Q: The target is a blue (type 1) copper domain-containing protein from Bacteroidota, possibly just one domain of it: MFVMKKNFYVVVLFISLATIASCSKKNTYSSSGGSNNPPAGSNAVTMSGMAFNPTNISVTVGTTVTWTNNDAMSHTVTSNDGTSFNSGTIAAGSTFSFKFMTAGTYAYHCTFHAGMTGTVVVTP

The starting minibinder is: DEELLILLEILEYIAQYYADRAAAAAANGEADSPNGEFYREMIRILSRIYFFLKKYIIYKILND

Modelled complex:
């Protein structure tokens, strides 16, 4: 009982310190771009910080794009047109892939979180 | 441990709380405000702790 309670308290304290340290370390970059974000123009998107990273990508027809959920909660990749793609629920740590066969601009969003949006531009 | 699994649920709950705050900020046009950026950064930090702990729990189960 005591040992288990102590371990739980230590982890809660660590989370609290991490929140304060995050505010203090703002000078390197608030965007945290170096650890989570794939390069621009890649076919990989990460879902981190309730955002698609990169928010906007460009690929050629025939490219498979893979979304990886690096957040502790679920997300979706849902096309705004309602028909082109819909991942359904992507659990924490899971992925969704879609192969784009038609040129166009595909805006999409997460259905769980307002403001979580992105685009895929597919060129010939 | 069952306590470690409970901690994963707490981390997920707290991360979802900050996701709700970030969505509210976006709805008010404040997604890029200092508060909006703080909420998203909290989600990133809590998510990194969540996955680290999950990996540790799996390692512990596999080596027990």
């Amino acid at each position: 009982m005591f040992v288990m309670k102590k371990n739980f308290y230590v982890v809660v304290l660590f989370i609290s310190l991490a929140t304060i340290a995050s505010c203090s370390k703002k000078n390197t970059y608030s965007s945290s771009g170096g650890s989570n974000n794939p390069p621009a123009g890649s076919n990989a998107v990460t879902m981190s910080g309730m955002a698609f990273n990169p928010t906007n990508i460009s690929v050629t027809v025939g490219t498979t794009v893979t979304w990886t959920n690096n957040d502790a909660m679920s997300h979706t990749v849902t096309s705004n047109d309602g028909t082109s793609f819909n991942s359904g629920t992507i659990a924490a740590g899971s992925t969704f892939s879609f192969k784009f066969m038609t040129a166009g601009t595909y805006a999409y969003h997460c259905t769980f979180h307002a403001g979580m949006t992105g685009t895929v531009v597919v060129t010939p | 441990d069952e306590e470690l699994l409970i901690l994963l649920e707490i981390l997920e709950y707290i991360a979802q709380y900050y996701a709700d705050r970030a969505a509210a900020a976006a709805a008010n046009g404040e997604a890029d405000s200092p508060n909006g950026e703080f909420y998203r950064e909290m989600i990133r930090i809590l998510s990194r702790i969540y996955f680290f702990l999950k990996k540790y729990i799996i390692y512990k189960i596999l080596n027990d």

A: All structures here are predicted, and every binding outcome is computed from their interfaces rather than measured.

Q: Consider E3N, A19L and F38A. Do they raise, lower or preserve predicted binding?

A: They lower it sharply, leaving no reliable pose. Binder Ala19, in helix 1, originally sits against target Met50, while the other two positions make no steady contact. Leucine may crowd that spot, though any of the replacements could be responsible. The starting design remains the parent.

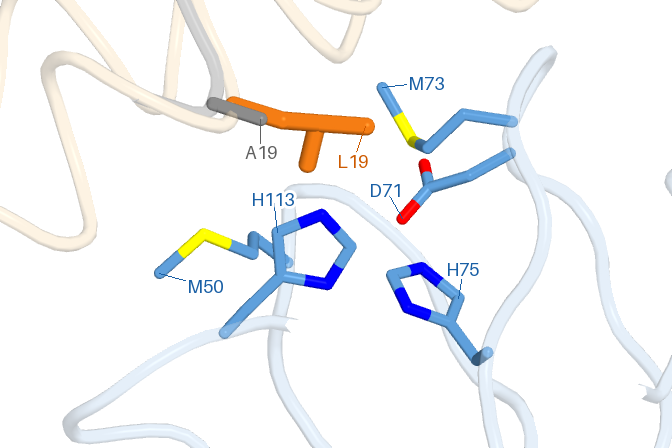
A19L on the parent's pose near target Met50 and Met73, with the old side chain gray, the new one orange and target residues blue. In every panel, a dashed line is a polar contact in that particular model; a bond that most other predictions lack is treated as absent in the text.

Q: Are E3Q and A26L gain-of-affinity replacements?

A: No, predicted affinity falls. Binder Gln3 finds target Val3, and Leu26 rests on target Gly115, which alanine only grazed. However, binder Arg40 leaves target Gly49, perhaps a sign that the added bulk disturbs the fit. The parent stays.

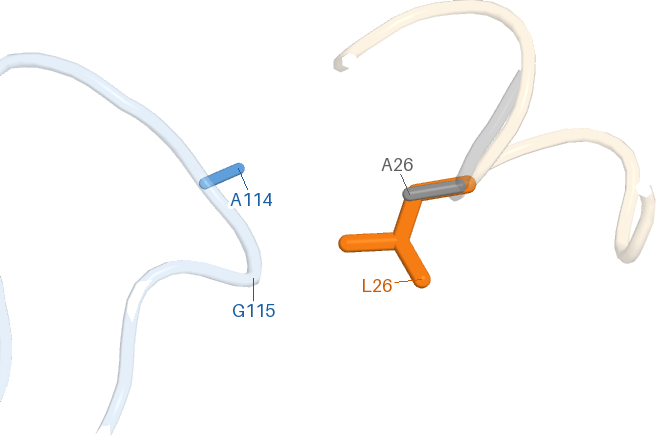
A26L beside target Ala114 and Gly115.

Q: Do E3I, I43K and I49V make the binder stickier?

A: No, the prediction is far less sticky, with no dependable placement. In the parent's helix 2, Ile43 meets target Gly49 and Ile49 meets target Ile15. Burying lysine's charge could be costly, and valine has less reach, but these effects aren't separated.

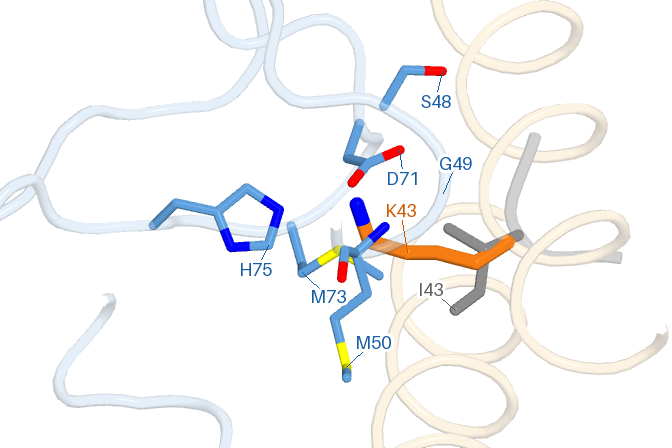
I43K on the parent's pose near target Gly49, Met50 and Asp71.

Q: What do E12D, R40Y and I45F do to predicted binding?

A: They lower it greatly, and the pose becomes uncertain. In the parent, Arg40 lies against target Gly49, Glu12 skims target Ala72, and Ile45 skims target Ala18 and Ser22. Rigid aromatic rings may fit poorly where the old side chains sat.

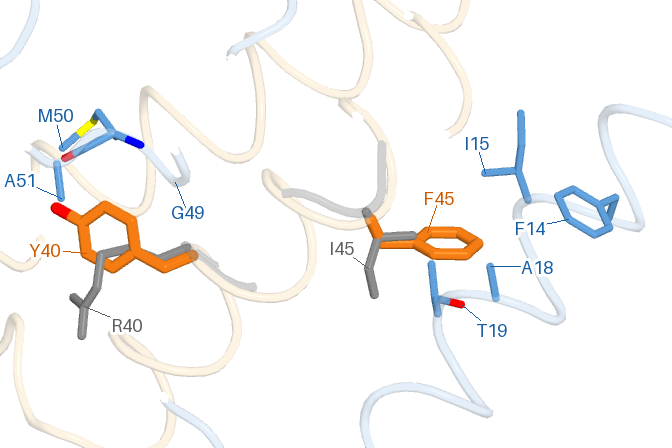
R40Y and I45F on the parent's pose near target Gly49, Met50 and Ala18.

Q: Is the mutant with E3I, L7V and A22I a gain in affinity?

A: No, modelled affinity drops. Binder Ile3 reaches target Asn7, Val7 settles against target Val11, and Ile22 keeps alanine's contact with target Met50. Binder Ala19 also gains target Met73, and Arg40 hydrogen-bonds to the backbone of target Gly49 and Met50. These gains don't explain the decline, and the parent stays.

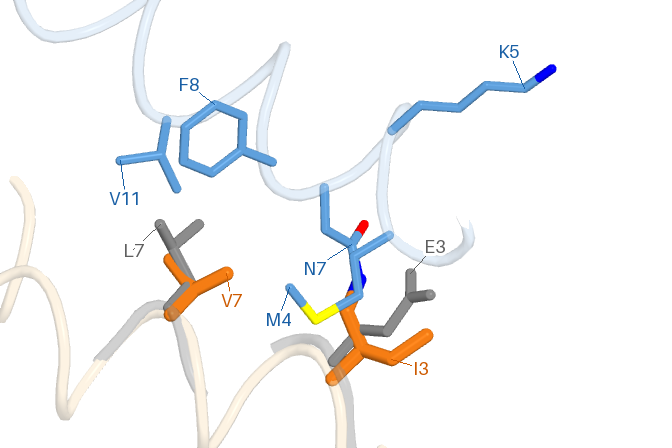
L7V and E3I near target Asn7 and Val11.

Q: Do L7I and E37I make it stickier?

A: No, it is predicted to be about equally sticky. Binder Ile7 nestles against Phe8 and Val11 in a target helix, where leucine only brushed Val11. Position 37, in helix 2, gives up a faint contact with target Lys26. Neither replacement is kept from this mutant.

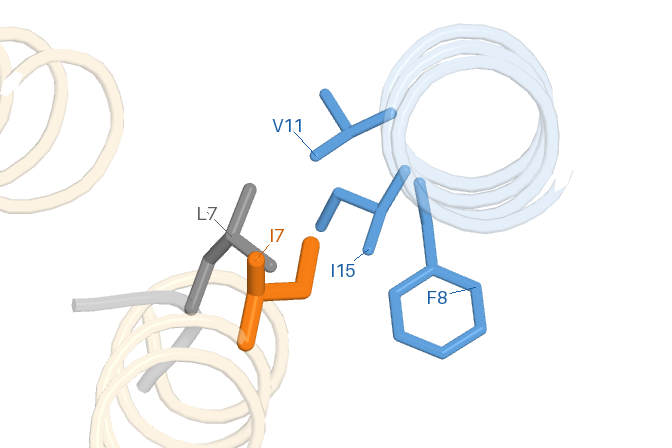
L7I beside target Phe8 and Val11.

Q: Consider E41R and F51Q. Does binding rise, fall or hold?

A: It is predicted to fall. Binder Phe51, in helix 2, covers target Asn70, Asp71, Ala92 and Gly93. Glutamine touches Asn70 and hydrogen-bonds to the Asp71 backbone, but abandons the other two. Position 41 stops grazing target Ser22, and binder Ala22 loses target Met50. New hydrogen bonds from binder Ser47 and Lys54 apparently cannot compensate.

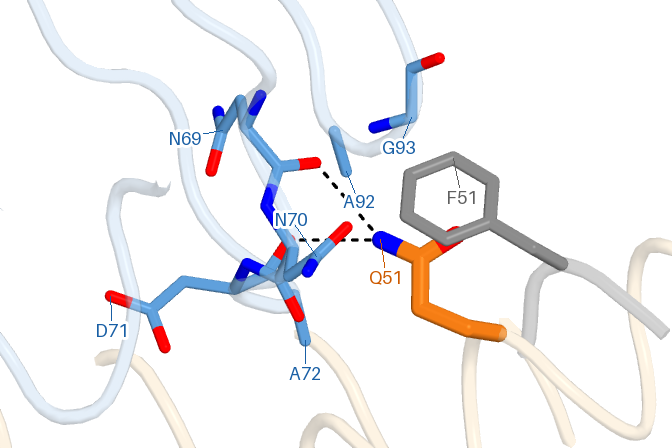
F51Q among target Asn70, Asp71, Ala92 and Gly93.

Q: Are L7I and A31Y gain-of-affinity replacements?

A: Yes, predicted affinity improves, and this mutant becomes the parent. Ala31, in the binder's loop, had no steady contact. Tyrosine reaches target Met50 and Gly115 and hydrogen-bonds to the Met50 backbone. Binder Ile7 touches target Val11, the pose shifts, and binder Ile49 leaves target Ile15. Since L7I appeared in a neutral mutant, the loop's new reach is the likelier cause.

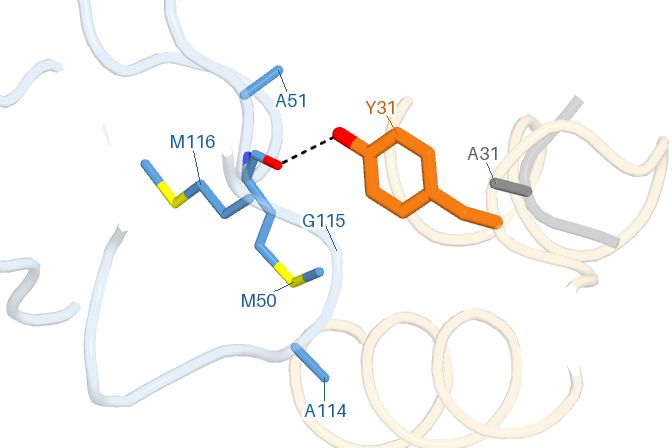
A31Y beside target Met50 and Gly115.

Q: Do E3I, A23V and F51Y make this parent stickier?

A: No, less sticky in the prediction, so none is kept. Binder Tyr51 retains phenylalanine's contacts and adds backbone hydrogen bonds to target Asn69, Asp71 and Gly93. Binder Val23 presses on target Met50 and His113, which alanine only skimmed. But position 3 loses target Met4, and as the pose moves, binder Ile43 trades target Asp71 for Met50. Extra hydrogen bonds alone don't ensure a gain.

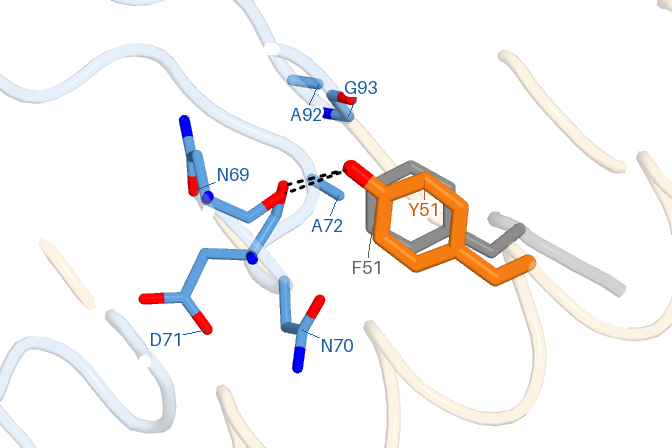
F51Y near target Asn69, Asp71 and Gly93.

Q: Consider Q16M, E37I and I43V. Do they raise, lower or preserve binding?

A: They raise predicted binding, and all three enter the parent. Binder Met16 keeps glutamine's contact with target Met73, now with a nonpolar side chain. Binder Val43 holds target Gly49, Asp71 and Met73 and adds Met50, while Ile37 makes no steady contact.

In the shifted pose, binder Ala19 gains both methionines and Ala23 gains target His113, although Tyr31 loses target Met50 and Arg40 loses target Gly49. The smaller valine may let the helices seat more snugly.

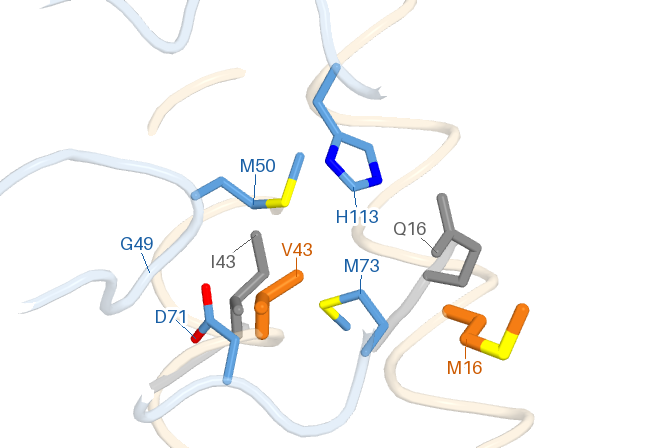
I43V and Q16M around target Met50 and Met73.

Q: Do A19V, V43Y and L46A bring a gain in affinity?

A: No, computed affinity plunges, with no trustworthy pose. The parent's Ala19 and Val43 both touch target Met50 and Met73, whereas Leu46 only brushes target Ile15. Enlarging both central residues probably overfills the space, consistent with the earlier mutant containing A19L.

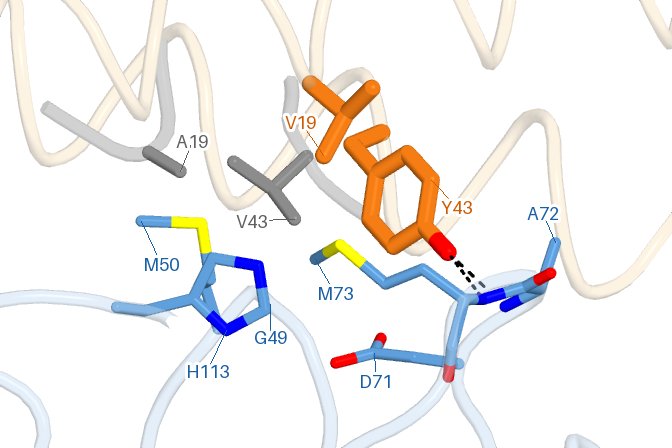
V43Y and A19V near target Gly49, Met50 and Met73.

Q: Is the binder stickier with A27Q, S47W and F51G?

A: No, it is predicted to be much less sticky, and its placement is unclear. The parent's Ala27 is peripheral, near target Ala114, but Ser47 tucks against target Asp71 and Ala72, hydrogen-bonding to the Ala72 backbone. Tryptophan likely cannot fit there, and glycine removes the ring at binder position 51 altogether.

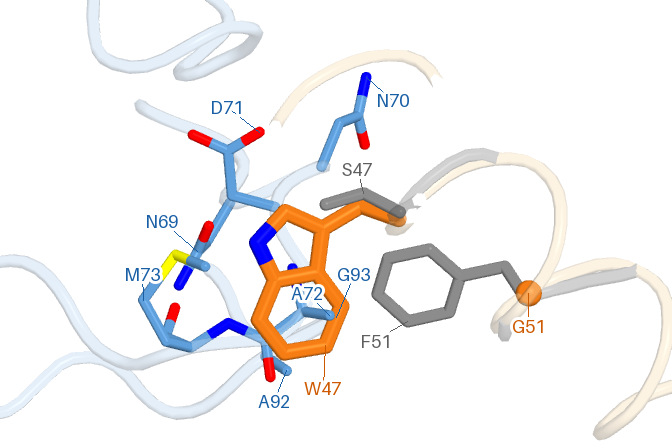
F51G and S47W on the parent's pose near target Asp71, Ala72 and Ala92.

Q: How do L11Y, R40Y and I49L affect binding?

A: They lower predicted binding steeply, and no convincing pose emerges. The parent's Leu11, Arg40 and Ile49 touch target Ile15, Met50 and Phe14, respectively. Both mutants containing R40Y fare badly, which makes it suspect, though it never appears alone.

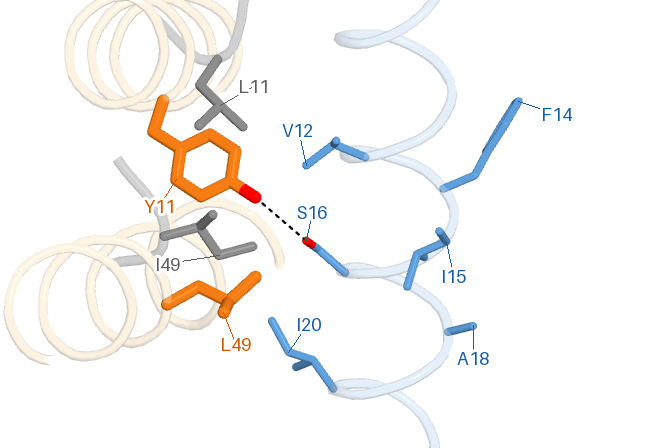
I49L and L11Y near target Phe14 and Ile15.

Q: Are L4P, E12R and Y31R gain-of-affinity replacements?

A: Yes, modelled affinity improves, making this mutant the parent. Binder Arg12 hydrogen-bonds to the backbone of target Ala72, which glutamate hardly reached. Binder Arg31 keeps tyrosine's contact with target Gly115 and hydrogen-bonds to the backbone of both Met50 and Gly115. Position 4 still has no steady contact. Arginine's long, flexible hydrogen-bond donor plausibly suits exposed loop carbonyls, though the credit can't be divided.

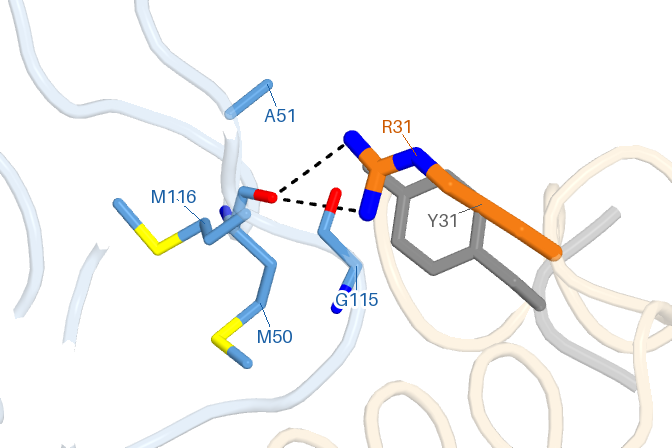
Y31R beside target Met50 and Gly115.

Q: Do A15I, I45L and F51W make it stickier?

A: No, far less sticky by prediction. Binder Trp51 keeps target Ala92 and Gly93 and hydrogen-bonds to the Asn70 backbone, but no longer lies across Asn70 and Asp71. Binder Ile15 pushes against target Ala72, which alanine only grazed, and position 45 leaves target Ser22. Binder Ala19 loses target Met73, and Ser47 loses its snug fit with target Ala72, suggesting that bulk wedges the surfaces apart.

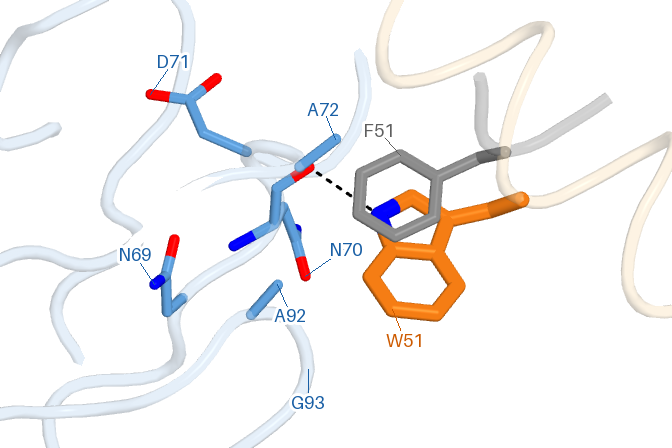
F51W near target Asn70, Asp71, Ala92 and Gly93.

Q: Consider E41R and S47N. Is binding raised, lowered or preserved?

A: Predicted binding is greatly lowered, with no settled pose. The parent's Glu41 has no steady target contact, so the likelier cause is losing Ser47's fit against target Asp71 and Ala72. Even asparagine may be too large, though both mutants containing E41R also decline.

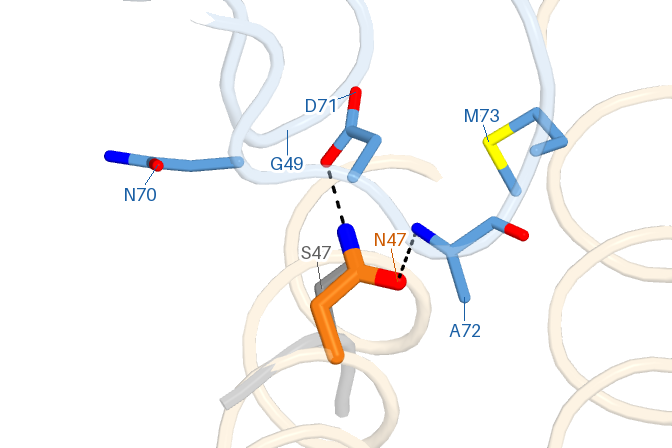
S47N beside target Asp71 and Ala72.

Q: Do A26L and E41M give a gain in affinity?

A: No, predicted affinity falls heavily. Binder position 26 moves from target Ala114 to Gly115, while position 41 still makes no steady contact. The pose shifts, and binder Arg31 loses its Gly115 contact and both backbone hydrogen bonds. Leucine probably obstructs the close approach to this target loop, which fits the earlier decline with A26L.

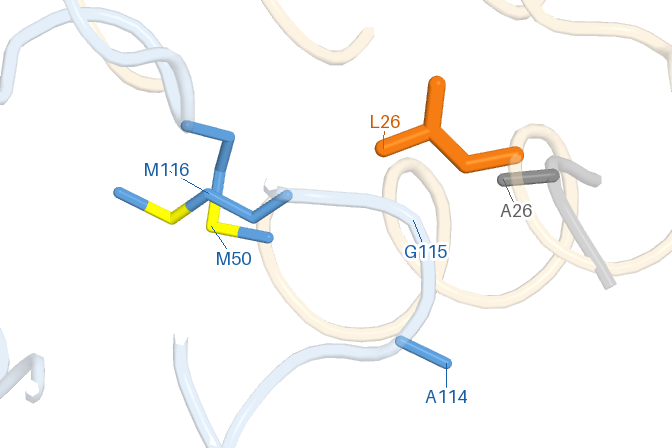
A26L near target Ala114 and Gly115.

Q: Which design comes out best?

A: The parent carrying L4P, L7I, E12R, Q16M, A31R, E37I and I43V. Its interface is confidently modelled, and its predicted binding is far better than the start's: DEEPLIILEILRYIAMYYADRAAAAAANGERDSPNGIFYREMVRILSRIYFFLKKYIIYKILND

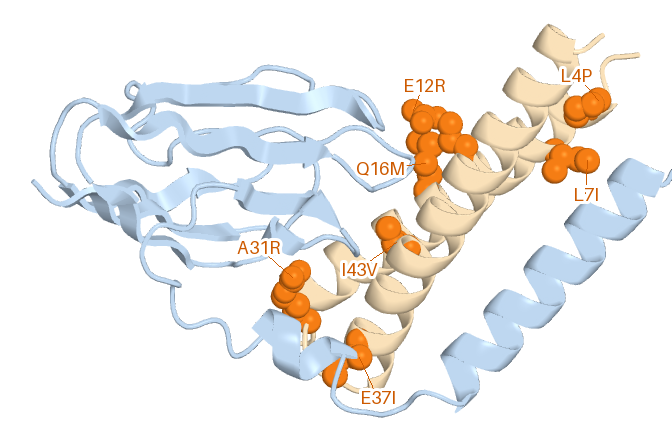
The final complex, with the target pale blue, the binder pale orange and side chains that differ from the start as orange spheres.

Q: What does this target want from a binder?

A: The predictions favor a close nonpolar fit around target Met50 and Met73, supplied by binder Met16, Ala19, Ala22 and Val43, with small Ala23 and Ala26 against target His113 and Ala114. They favor serine at binder position 47 for the target Ala72 backbone, and phenylalanine at 51 across target Asn70, Asp71, Ala92 and Gly93.

Around that center, binder Arg12 and Arg31 offer hydrogen bonds to the target backbone, while Arg40 and Arg44 lie against target Met50 and Gly49. Nonpolar binder Ile7 and Ile49 meet the target helix at Phe8, Phe14 and Ile15, and binder Glu3 forms a salt bridge with target Lys5.

The predictions argue against enlarging binder positions 19, 26 or 47, putting lysine or tyrosine at 43 or tyrosine at 40, and replacing Phe51. Because the replacements all come in groups, these preferences are inferences.